Side-chain choices in a nanobody against a Mogibacterium histidine phosphatase

The nanobody covers a surface made mostly of loops, with a few helical residues, on a histidine phosphatase family protein from Mogibacterium. Aromatic and aliphatic side chains lie there alongside histidines, charged groups and accessible backbone.

Target sequence: MRLYILRHGQTDLNSEKRFQGHMQTELNDVGIAQSEKVGELLRERGIKFDKIYCSPLERAIKTAEIATSETRDKFIIDDDLTEIDFGINEGRKYEELQGSKNNIFLSPGNYMPPEGGESLETLKFRVKRFLERVRDENDEGNILAVSHGTAIHMMLLYMRGMEFSDLWTEHVGNCNVTVVDIEGWELKIRDDLQIETDKYVK

Starting nanobody: QVQLVESGGGLVQAGGSLRLSCAASGIQIKNFTMAWYRQDPGKQRALVARIEPNGKTYYDDSVKGRFTISRDNAKNTVHLQMNSLKPEDTAVYYCNALITQIEIEYWGQGTQVTVSS

Here is the predicted structure of the unmutated complex.
């Protein structure tokens, strides 16, 4: 089977460079345009999805609705696709956060989650659980999963066998699509098939 | 606290070489696009060379074949090897670190390079 992993479209917290985990936020105008563009790019490839897994967060659901032209009642809501929880740091600007250990972008290998926040170990466990569930529930076809920046980076880290210190070595822009071929126990990231929507709409 | 500290600048004769170094603390540079910029008096900073986390490099046309950017992730350092220096290469050189994912930048304090004829 082929798994398409879509990052939600831009929000104002993305453009303001603020921590955005479990907070409910909405797509901004750029995010809506990105969602429309990725939908166009997917249709140009003739891709039709047999199942759509989606994070429970509104920005992901809205991205999925626009990109697929389907209504949310057709989505499989999967909590394992939710963004990392930033706890008490939700909504704070990246630049305001004191100490590199609480700023996941500066030193991910030494990251310590803030109060109420989620560890990288917990995130890794639940994204692995999602990938295993998708493998077990689907033999063939095209599968969409709509998720978030840090969660998708962790999926890539897991599939490539990298260390936490490598979390940000790849670029996954808003409405970019990571493509993974899944055959039994084999997971193959298709870098040749990725969609870089953020190159068209910024 | 993030800090980028440049070294290796100075005065050199035309045709000579310099090796600039940038030591980083408070970040793991392997996740960053690292770059060298130059600034002439009264002008905006201009890109000289860039190295992405995947090792891909970019050079301004004026320095291609003469300058080489490299990174040492284990030592958390970035270098600019500057060969066949010309008087036109005279400027303040700045180290830059960027996470493209979130568009966050950090800058060093700069190091002066002066190339005499």
């Amino acid at each position: 089977m082929r798994l398409y992993i879509l990052r939600h479209g831009q929000t104002d917290l993305n453009s303001e460079k603020r921590f955005q985990g479990h907070m409910q936020t909405e797509l901004n105008d750029v995010g809506i345009a990105q969602s429309e563009k990725v939908g166009e790019l997917l249709r140009e490839r003739g891709i039709k999805f047999d199942k759509i897994y989606c994070s429970p967060l509104e920005r992901a659901i809205k991205t999925a609705e626009i990109a697929t032209s389907e209504t949310r009642d057709k989505f499989i809501i999967d909590d394992d696709l939710t963004e990392i929880d930033f706890g008490i740091n939700e909504g704070r600007k990246y630049e305001e956060l004191q100490g590199s250990k609480n700023n996941i972008f500066l030193s991910p290998g030494n990251y310590m989650p803030p109060e109420g926040g989620e560890s990288l170990e917990t995130l890794k466990f639940r994204v692995k659980r999602f990938l295993e569930r998708v493998r077990d529930e689907n033999d063939e076809g095209n599968i969409l999963a709509v998720s978030h920046g840090t969660a998708i980076h962790m999926m890539l880290l897991y599939m490539r066998g990298m260390e936490f210190s490598d979390l940000w070595t790849e670029h996954v822009g808003n409405c970019n699509v990571t493509v993974v071929d899944i055959e039994g126990w084999e997971l193959k990231i298709r870098d040749d098939l990725q969609i870089e929507t953020d190159k068209y709409v910024k | 606290q993030v800090q980028l500290v440049e070294s290796g600048g100075g005065l050199v004769q035309a045709g000579g070489s310099l090796r600039l170094s940038c030591a980083a603390s408070g970040i793991q540079i392997k996740n960053f696009t690292m770059a060298w910029y130059r600034q002439d008096p009264g002008k905006q900073r201009a890109l000289v060379a860039r190295i992405e986390p995947n090792g891909k490099t970019y050079y301004d046309d004026s320095v291609k074949g003469r300058f080489t950017i490299s990174r040492d992730n284990a030592k958390n350092t970035v270098h600019l090897q500057m060969n066949s220096l010309k008087p036109e290469d005279t400027a303040v050189y700045y180290c830059n670190a960027l996470i493209t994912q979130i568009e966050i930048e950090y800058w060093g304090q700069g190091t002066q390079v002066t190339v005499s004829s």

Every complex described here is a computed model, and every binding outcome is predicted rather than measured. Residues are numbered sequentially along each chain, without an antibody numbering scheme. Replacements are always in the binder, and each candidate is built from and compared with the best design so far.

1. What does Ile102Thr in CDR3 do? Prediction: the score is essentially unchanged, and the starting design stays. Threonine rests against the target's Tyr94 and Phe105 as isoleucine does, so this aromatic patch appears to accept a smaller, more polar branched residue.

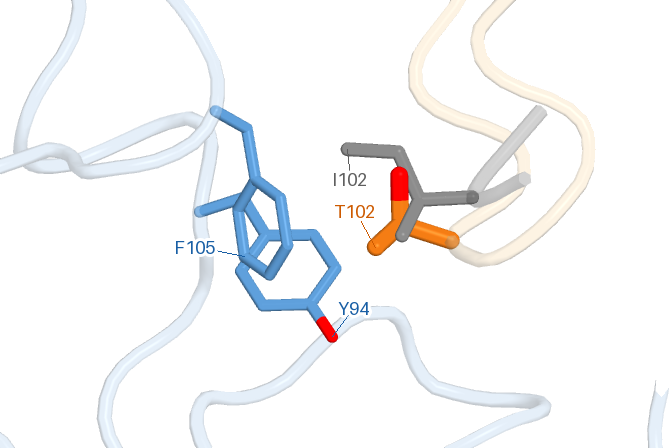
Ile102Thr beside Tyr94 and Phe105, with the old side chain gray, the new one orange and target residues blue. These views use one predicted model apiece and draw its polar contacts as dashes; the discussion ignores those that don't recur across predictions.

2. How does Thr100Arg in CDR3 fare? Prediction: a gain, and it is carried forward. Threonine only grazes the target's His171, whereas arginine packs against it. The longer side chain probably supplies the reach needed to lie along the imidazole ring.

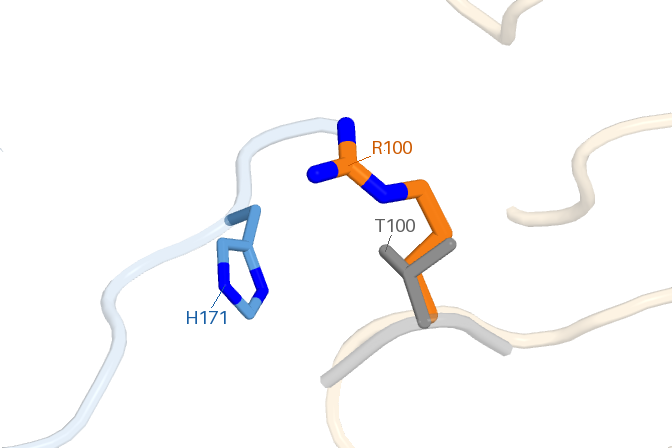
Thr100Arg with the target's His171.

3. What follows from Ile102Val in CDR3? Prediction: no real change, so it is set aside. Valine, one carbon shorter, still meets the target's Tyr94 and Phe105. The binder's Ile99 loses contact with the target's Trp168 at no apparent cost.

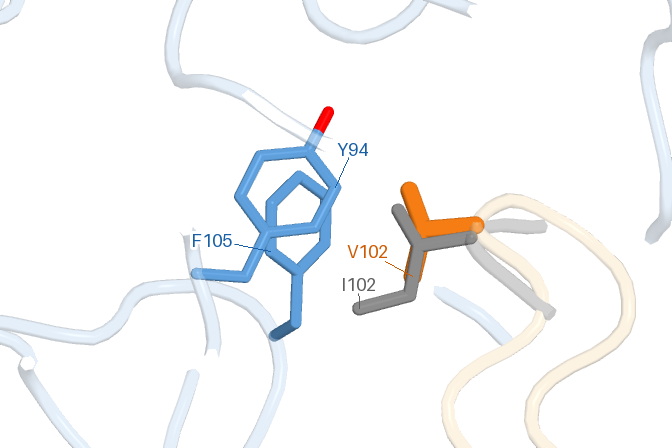
Ile102Val with the target's Tyr94 and Phe105.

4. What is the effect of Arg100Gly in CDR3? Prediction: a large loss, and arginine stays. The candidate cannot be placed reliably on the target. Glycine has no side chain to set against the target's His171, and its flexibility may also unsettle the loop.

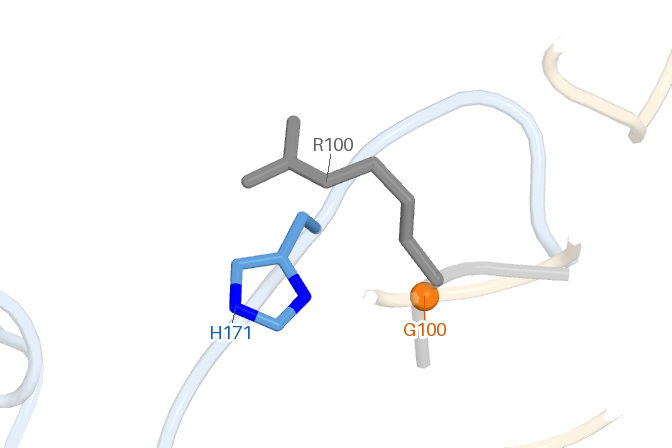
Arg100Gly laid onto the earlier design's pose, with the target's His171.

5. How does Ile27Thr/Tyr106Trp, in CDR1 and CDR3, compare? Prediction: about level, and neither is kept. Where Ile27 hardly reaches the target's Leu106, threonine hydrogen-bonds to its backbone. Tryptophan retains tyrosine's packing on that leucine and adds packing and a hydrogen bond with the target's Gln98, while the binder's Ile99 loses the target's Trp168. The added contacts bring no net benefit.

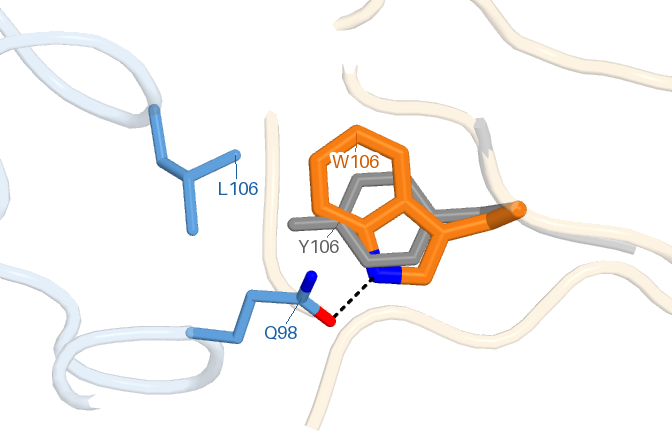
Tyr106Trp with the target's Gln98 and Leu106.

6. What does Ile99Leu in CDR3 bring? Prediction: the candidate is superior by the score and becomes the best design so far. Isoleucine touches the target's Phe105 and Trp168, leucine only Phe105, so the contacts do not explain the gain. Moving the branch point away from the backbone may ease the fit.

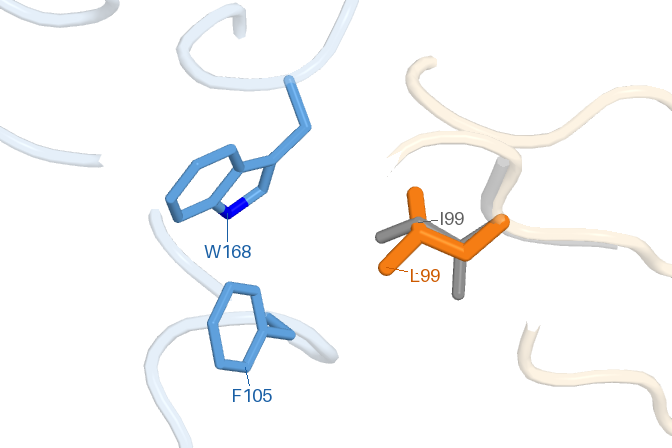
Ile99Leu with the target's Phe105 and Trp168.

7. What happens with Gly26Ala/Ile102Val, in CDR1 and CDR3? Prediction: no appreciable difference, and both are dropped. Glycine skims the target's Leu106, and alanine merely skims Ser107 as well. Valine again preserves the packing on the target's Tyr94 and Phe105.

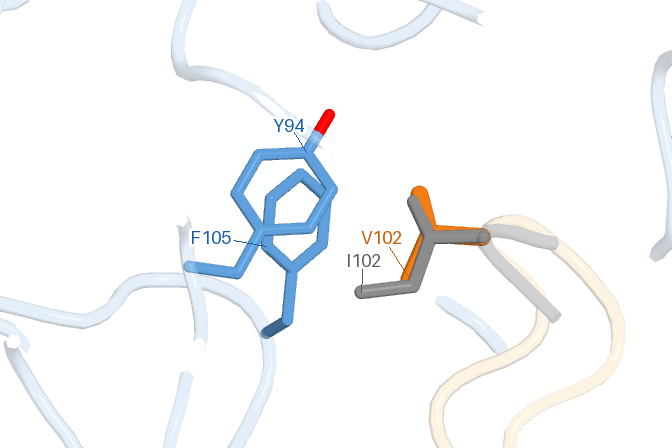
Ile102Val with the target's Tyr94 and Phe105.

8. How does Lys30Arg in CDR1 perform? Prediction: a near tie, so lysine stays. Both residues pack against and hydrogen-bond to the target's Ser165, and both form a salt bridge with its Asp166. Either positive group seems to suit this acidic spot.

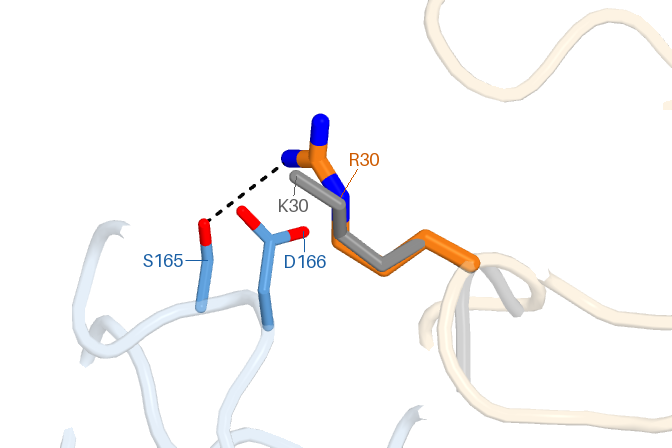
Lys30Arg with the target's Ser165 and Asp166.

9. What comes of Leu99Tyr/Arg100Lys in CDR3? Prediction: the candidate is far inferior by the score and is discarded. Leucine and arginine had packed on the target's Phe105 and His171, but this pair yields no dependable binding pose. Tyrosine may be too bulky, although its effect cannot be separated from lysine's.

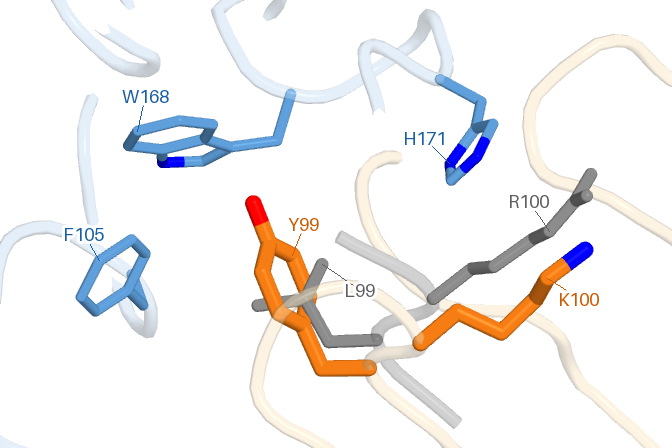
Leu99Tyr/Arg100Lys with the target's Phe105, Trp168 and His171.

10. Where does Arg100Ile/Ile102Val in CDR3 stand? Prediction: a loss, and it is not adopted. Isoleucine scarcely reaches the target's His171, while valine keeps the contacts with Tyr94 and Phe105. Since valine alone was neutral, the lost arginine packing is the likelier cause.

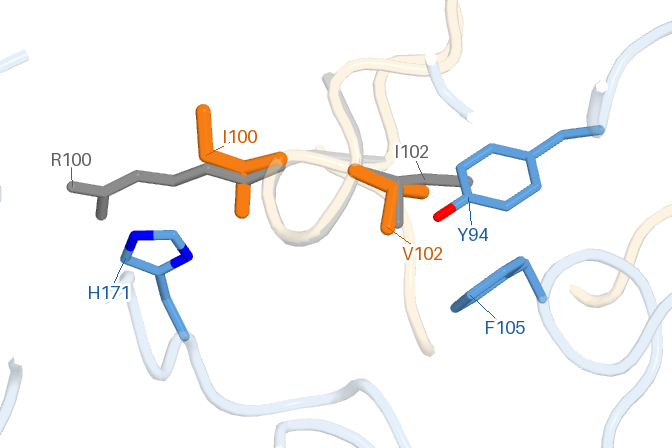
Arg100Ile/Ile102Val with the target's Tyr94, Phe105 and His171.

11. What does Gln28Asp/Leu98Tyr, in CDR1 and CDR3, do? Prediction: a gain, and both replacements are carried forward. Like glutamine, aspartate packs on the target's Ser107 and shares a backbone-to-backbone hydrogen bond with Leu106, but its backbone also hydrogen-bonds to Ser107. Neither residue at binder position 98 holds a lasting target contact. The new bond may help, yet tyrosine could act through loop shape, so the credit remains unassigned.

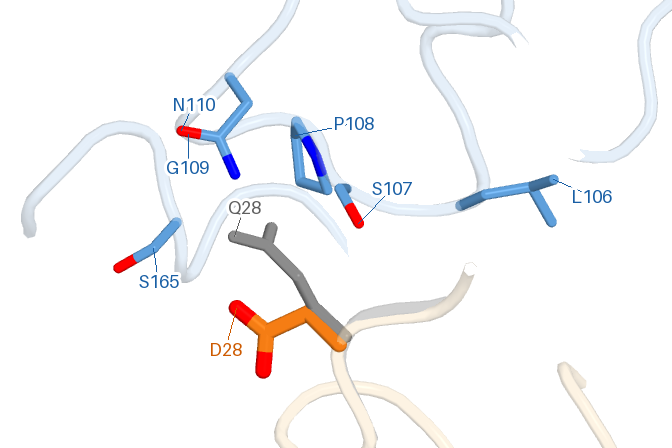
Gln28Asp with the target's Leu106, Ser107, Pro108, Gly109, Asn110 and Ser165.

12. How does Leu99Ile/Arg100Lys in CDR3 fare? Prediction: it is inferior by the score, and leucine and arginine remain. The new residues still pack on the target's Phe105 and His171, respectively. Elsewhere, the binder's Ile104 gains the target's Tyr94, and its Asp28 loses the bond to Ser107. Undoing the favorable Ile99Leu could account for the loss, leaving lysine's share uncertain.

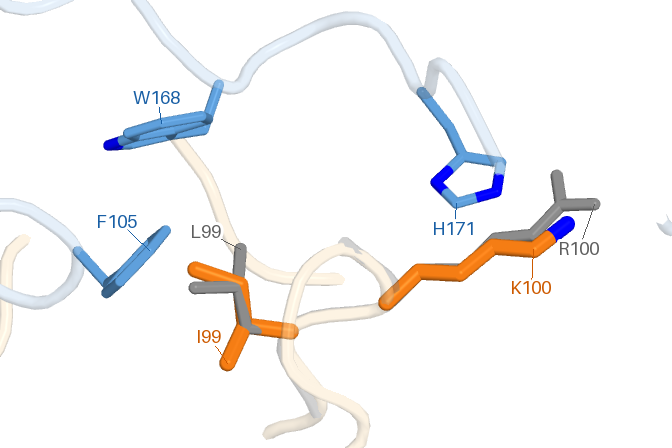
Leu99Ile/Arg100Lys with the target's Phe105, Trp168 and His171.

13. What follows from Asn31Ile/Tyr106Ser, in CDR1 and CDR3? Prediction: a loss, so neither is retained. Asparagine packs on the target's Trp168 and hydrogen-bonds to the backbone of Ser165, Trp168 and Thr169. Isoleucine packs on Pro108, Asp166 and Trp168, but its hydrocarbon side chain cannot make those bonds. Serine gives up tyrosine's contact with the target's Leu106, and the binder's Asp28 loses its bond to Ser107. Either replacement may contribute.

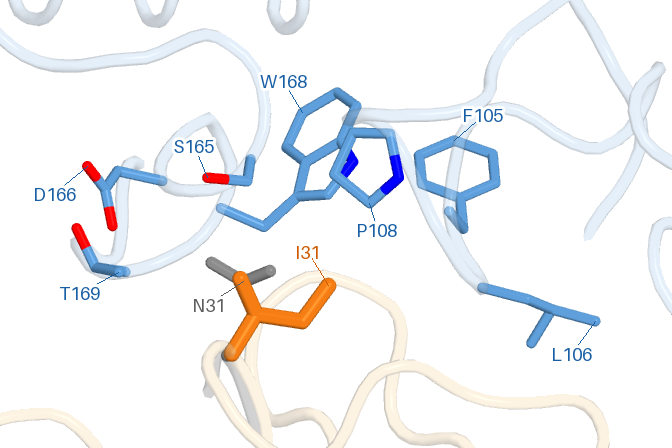
Asn31Ile with the target's Phe105, Leu106, Pro108, Ser165, Asp166, Trp168 and Thr169.

14. What is the effect of Pro53Asp/Ile102Phe, in CDR2 and CDR3? Prediction: a large loss, and the pair is rejected. Aspartate packs on the target's Thr169, which proline only brushes here. Phenylalanine keeps the target's Phe105 but trades Tyr94 for His153 and Trp168. Despite some new contacts, the binder's Gln101 loses its packing on Trp168 and its bond to the Val172 backbone, and its Glu103 loses a salt bridge with the target's Lys202. The ring may crowd its neighbors, though the aspartate could also be responsible.

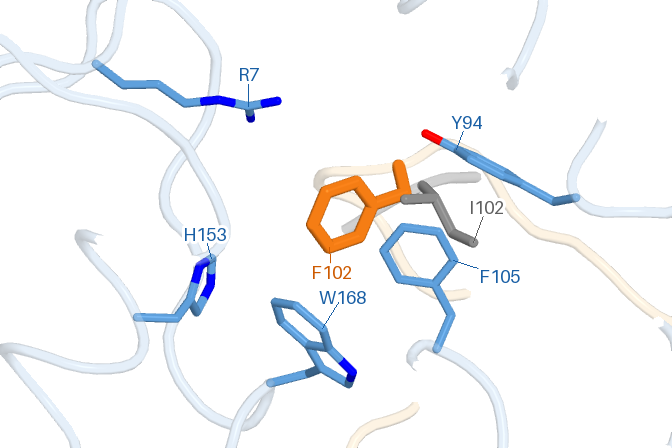
Ile102Phe with the target's Arg7, Tyr94, Phe105, His153 and Trp168.

15. How does Lys30Arg/Tyr106Gln, in CDR1 and CDR3, compare? Prediction: roughly equal, and neither is taken up. Arginine keeps the hydrogen bond to the target's Ser165 and packs there, but lacks lysine's packing and salt bridge with Asp166. Glutamine leaves the target's Leu106 and only grazes Gln98. Neither lost interaction appears essential.

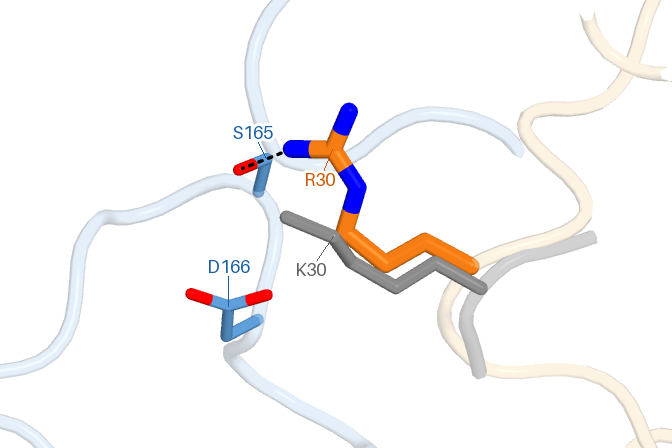
Lys30Arg with the target's Ser165 and Asp166.

16. What does Tyr106His in CDR3 do? Prediction: the score hardly moves, and tyrosine stays. The smaller ring just brushes the target's Gln98 and Leu106, while the binder's Val2 now packs on that leucine and its Asp28 loses the bond to Ser107. This tolerance points to Asn31Ile as the likelier problem in candidate 13.

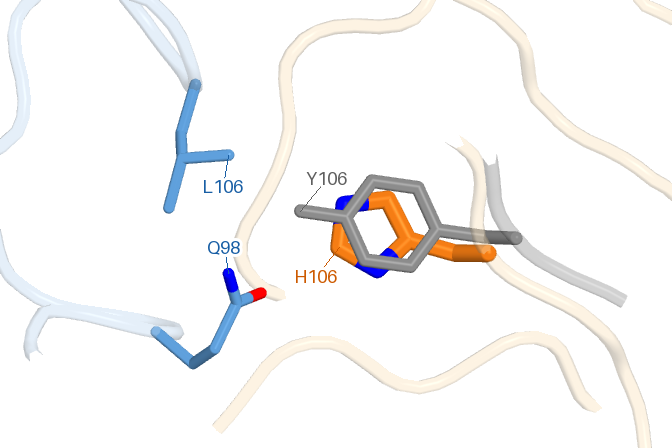
Tyr106His with the target's Gln98 and Leu106.

17. What happens with Ile27Val/Leu99Ala, in CDR1 and CDR3? Prediction: the candidate is much inferior by the score and is dropped. Valine preserves the packing that Ile27 now makes on the target's Leu106, but alanine loses leucine's contact with Phe105. The binder's Val2 and Asp28 change contacts as in the neutral candidate 16, so the hydrophobic packing lost at position 99 is the more plausible cause.

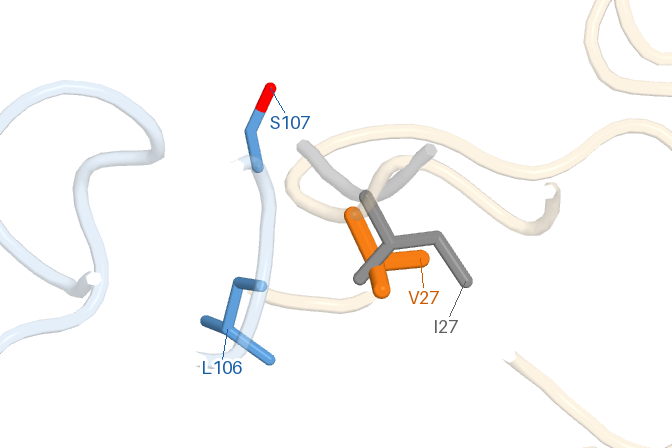
Ile27Val with the target's Leu106 and Ser107.

18. How does Lys30Arg/Ile102Val, in CDR1 and CDR3, perform? Prediction: a gain, and both are kept. Arginine retains the hydrogen bond to the target's Ser165 and the salt bridge with Asp166, shifting its packing from Asp166 to Ser165. Valine still meets the target's Tyr94 and Phe105. Each replacement was neutral alone in an earlier design, and these similar contacts do not explain the joint gain.

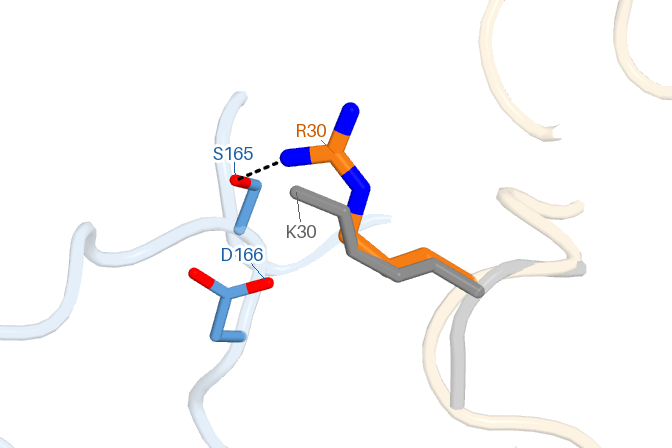
Lys30Arg with the target's Ser165 and Asp166.

Candidate 18 is the best overall. It carries Gln28Asp/Lys30Arg/Leu98Tyr/Ile99Leu/Thr100Arg/Ile102Val, has a confidently modeled interface and shows a large predicted gain over the start.

Final nanobody: QVQLVESGGGLVQAGGSLRLSCAASGIDIRNFTMAWYRQDPGKQRALVARIEPNGKTYYDDSVKGRFTISRDNAKNTVHLQMNSLKPEDTAVYYCNAYLRQVEIEYWGQGTQVTVSS

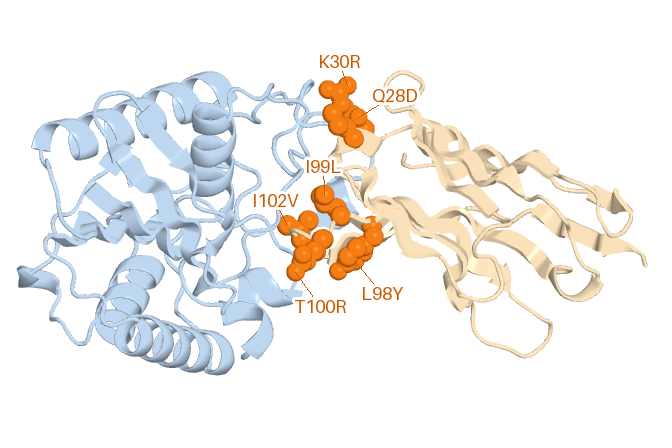
The final complex, with the target pale blue, the binder pale orange and side chains that differ from the start as orange spheres.

For this target, the predictions favor a CDR3 with leucine at 99 against the target's Phe105, a long arginine at 100 against His171, and a compact branched residue at 102 against Tyr94 and Phe105. The binder's Gln101, never replaced, hydrogen-bonds to the target's His153, His171 and Val172 backbone, while its Glu103 engages Lys17 and Lys202. In CDR1, they favor Asn31 for bonding to the target's backbone, a positive residue at 30 near Ser165 and Asp166, and Asp28 beside Leu106 and Ser107, tested only together with the binder's Tyr98. Binder position 106 is permissive. The predictions argue against glycine at 100 and, less certainly because other replacements came with them, isoleucine at 31 or 100, alanine or tyrosine at 99, and phenylalanine at 102 paired with aspartate at 53.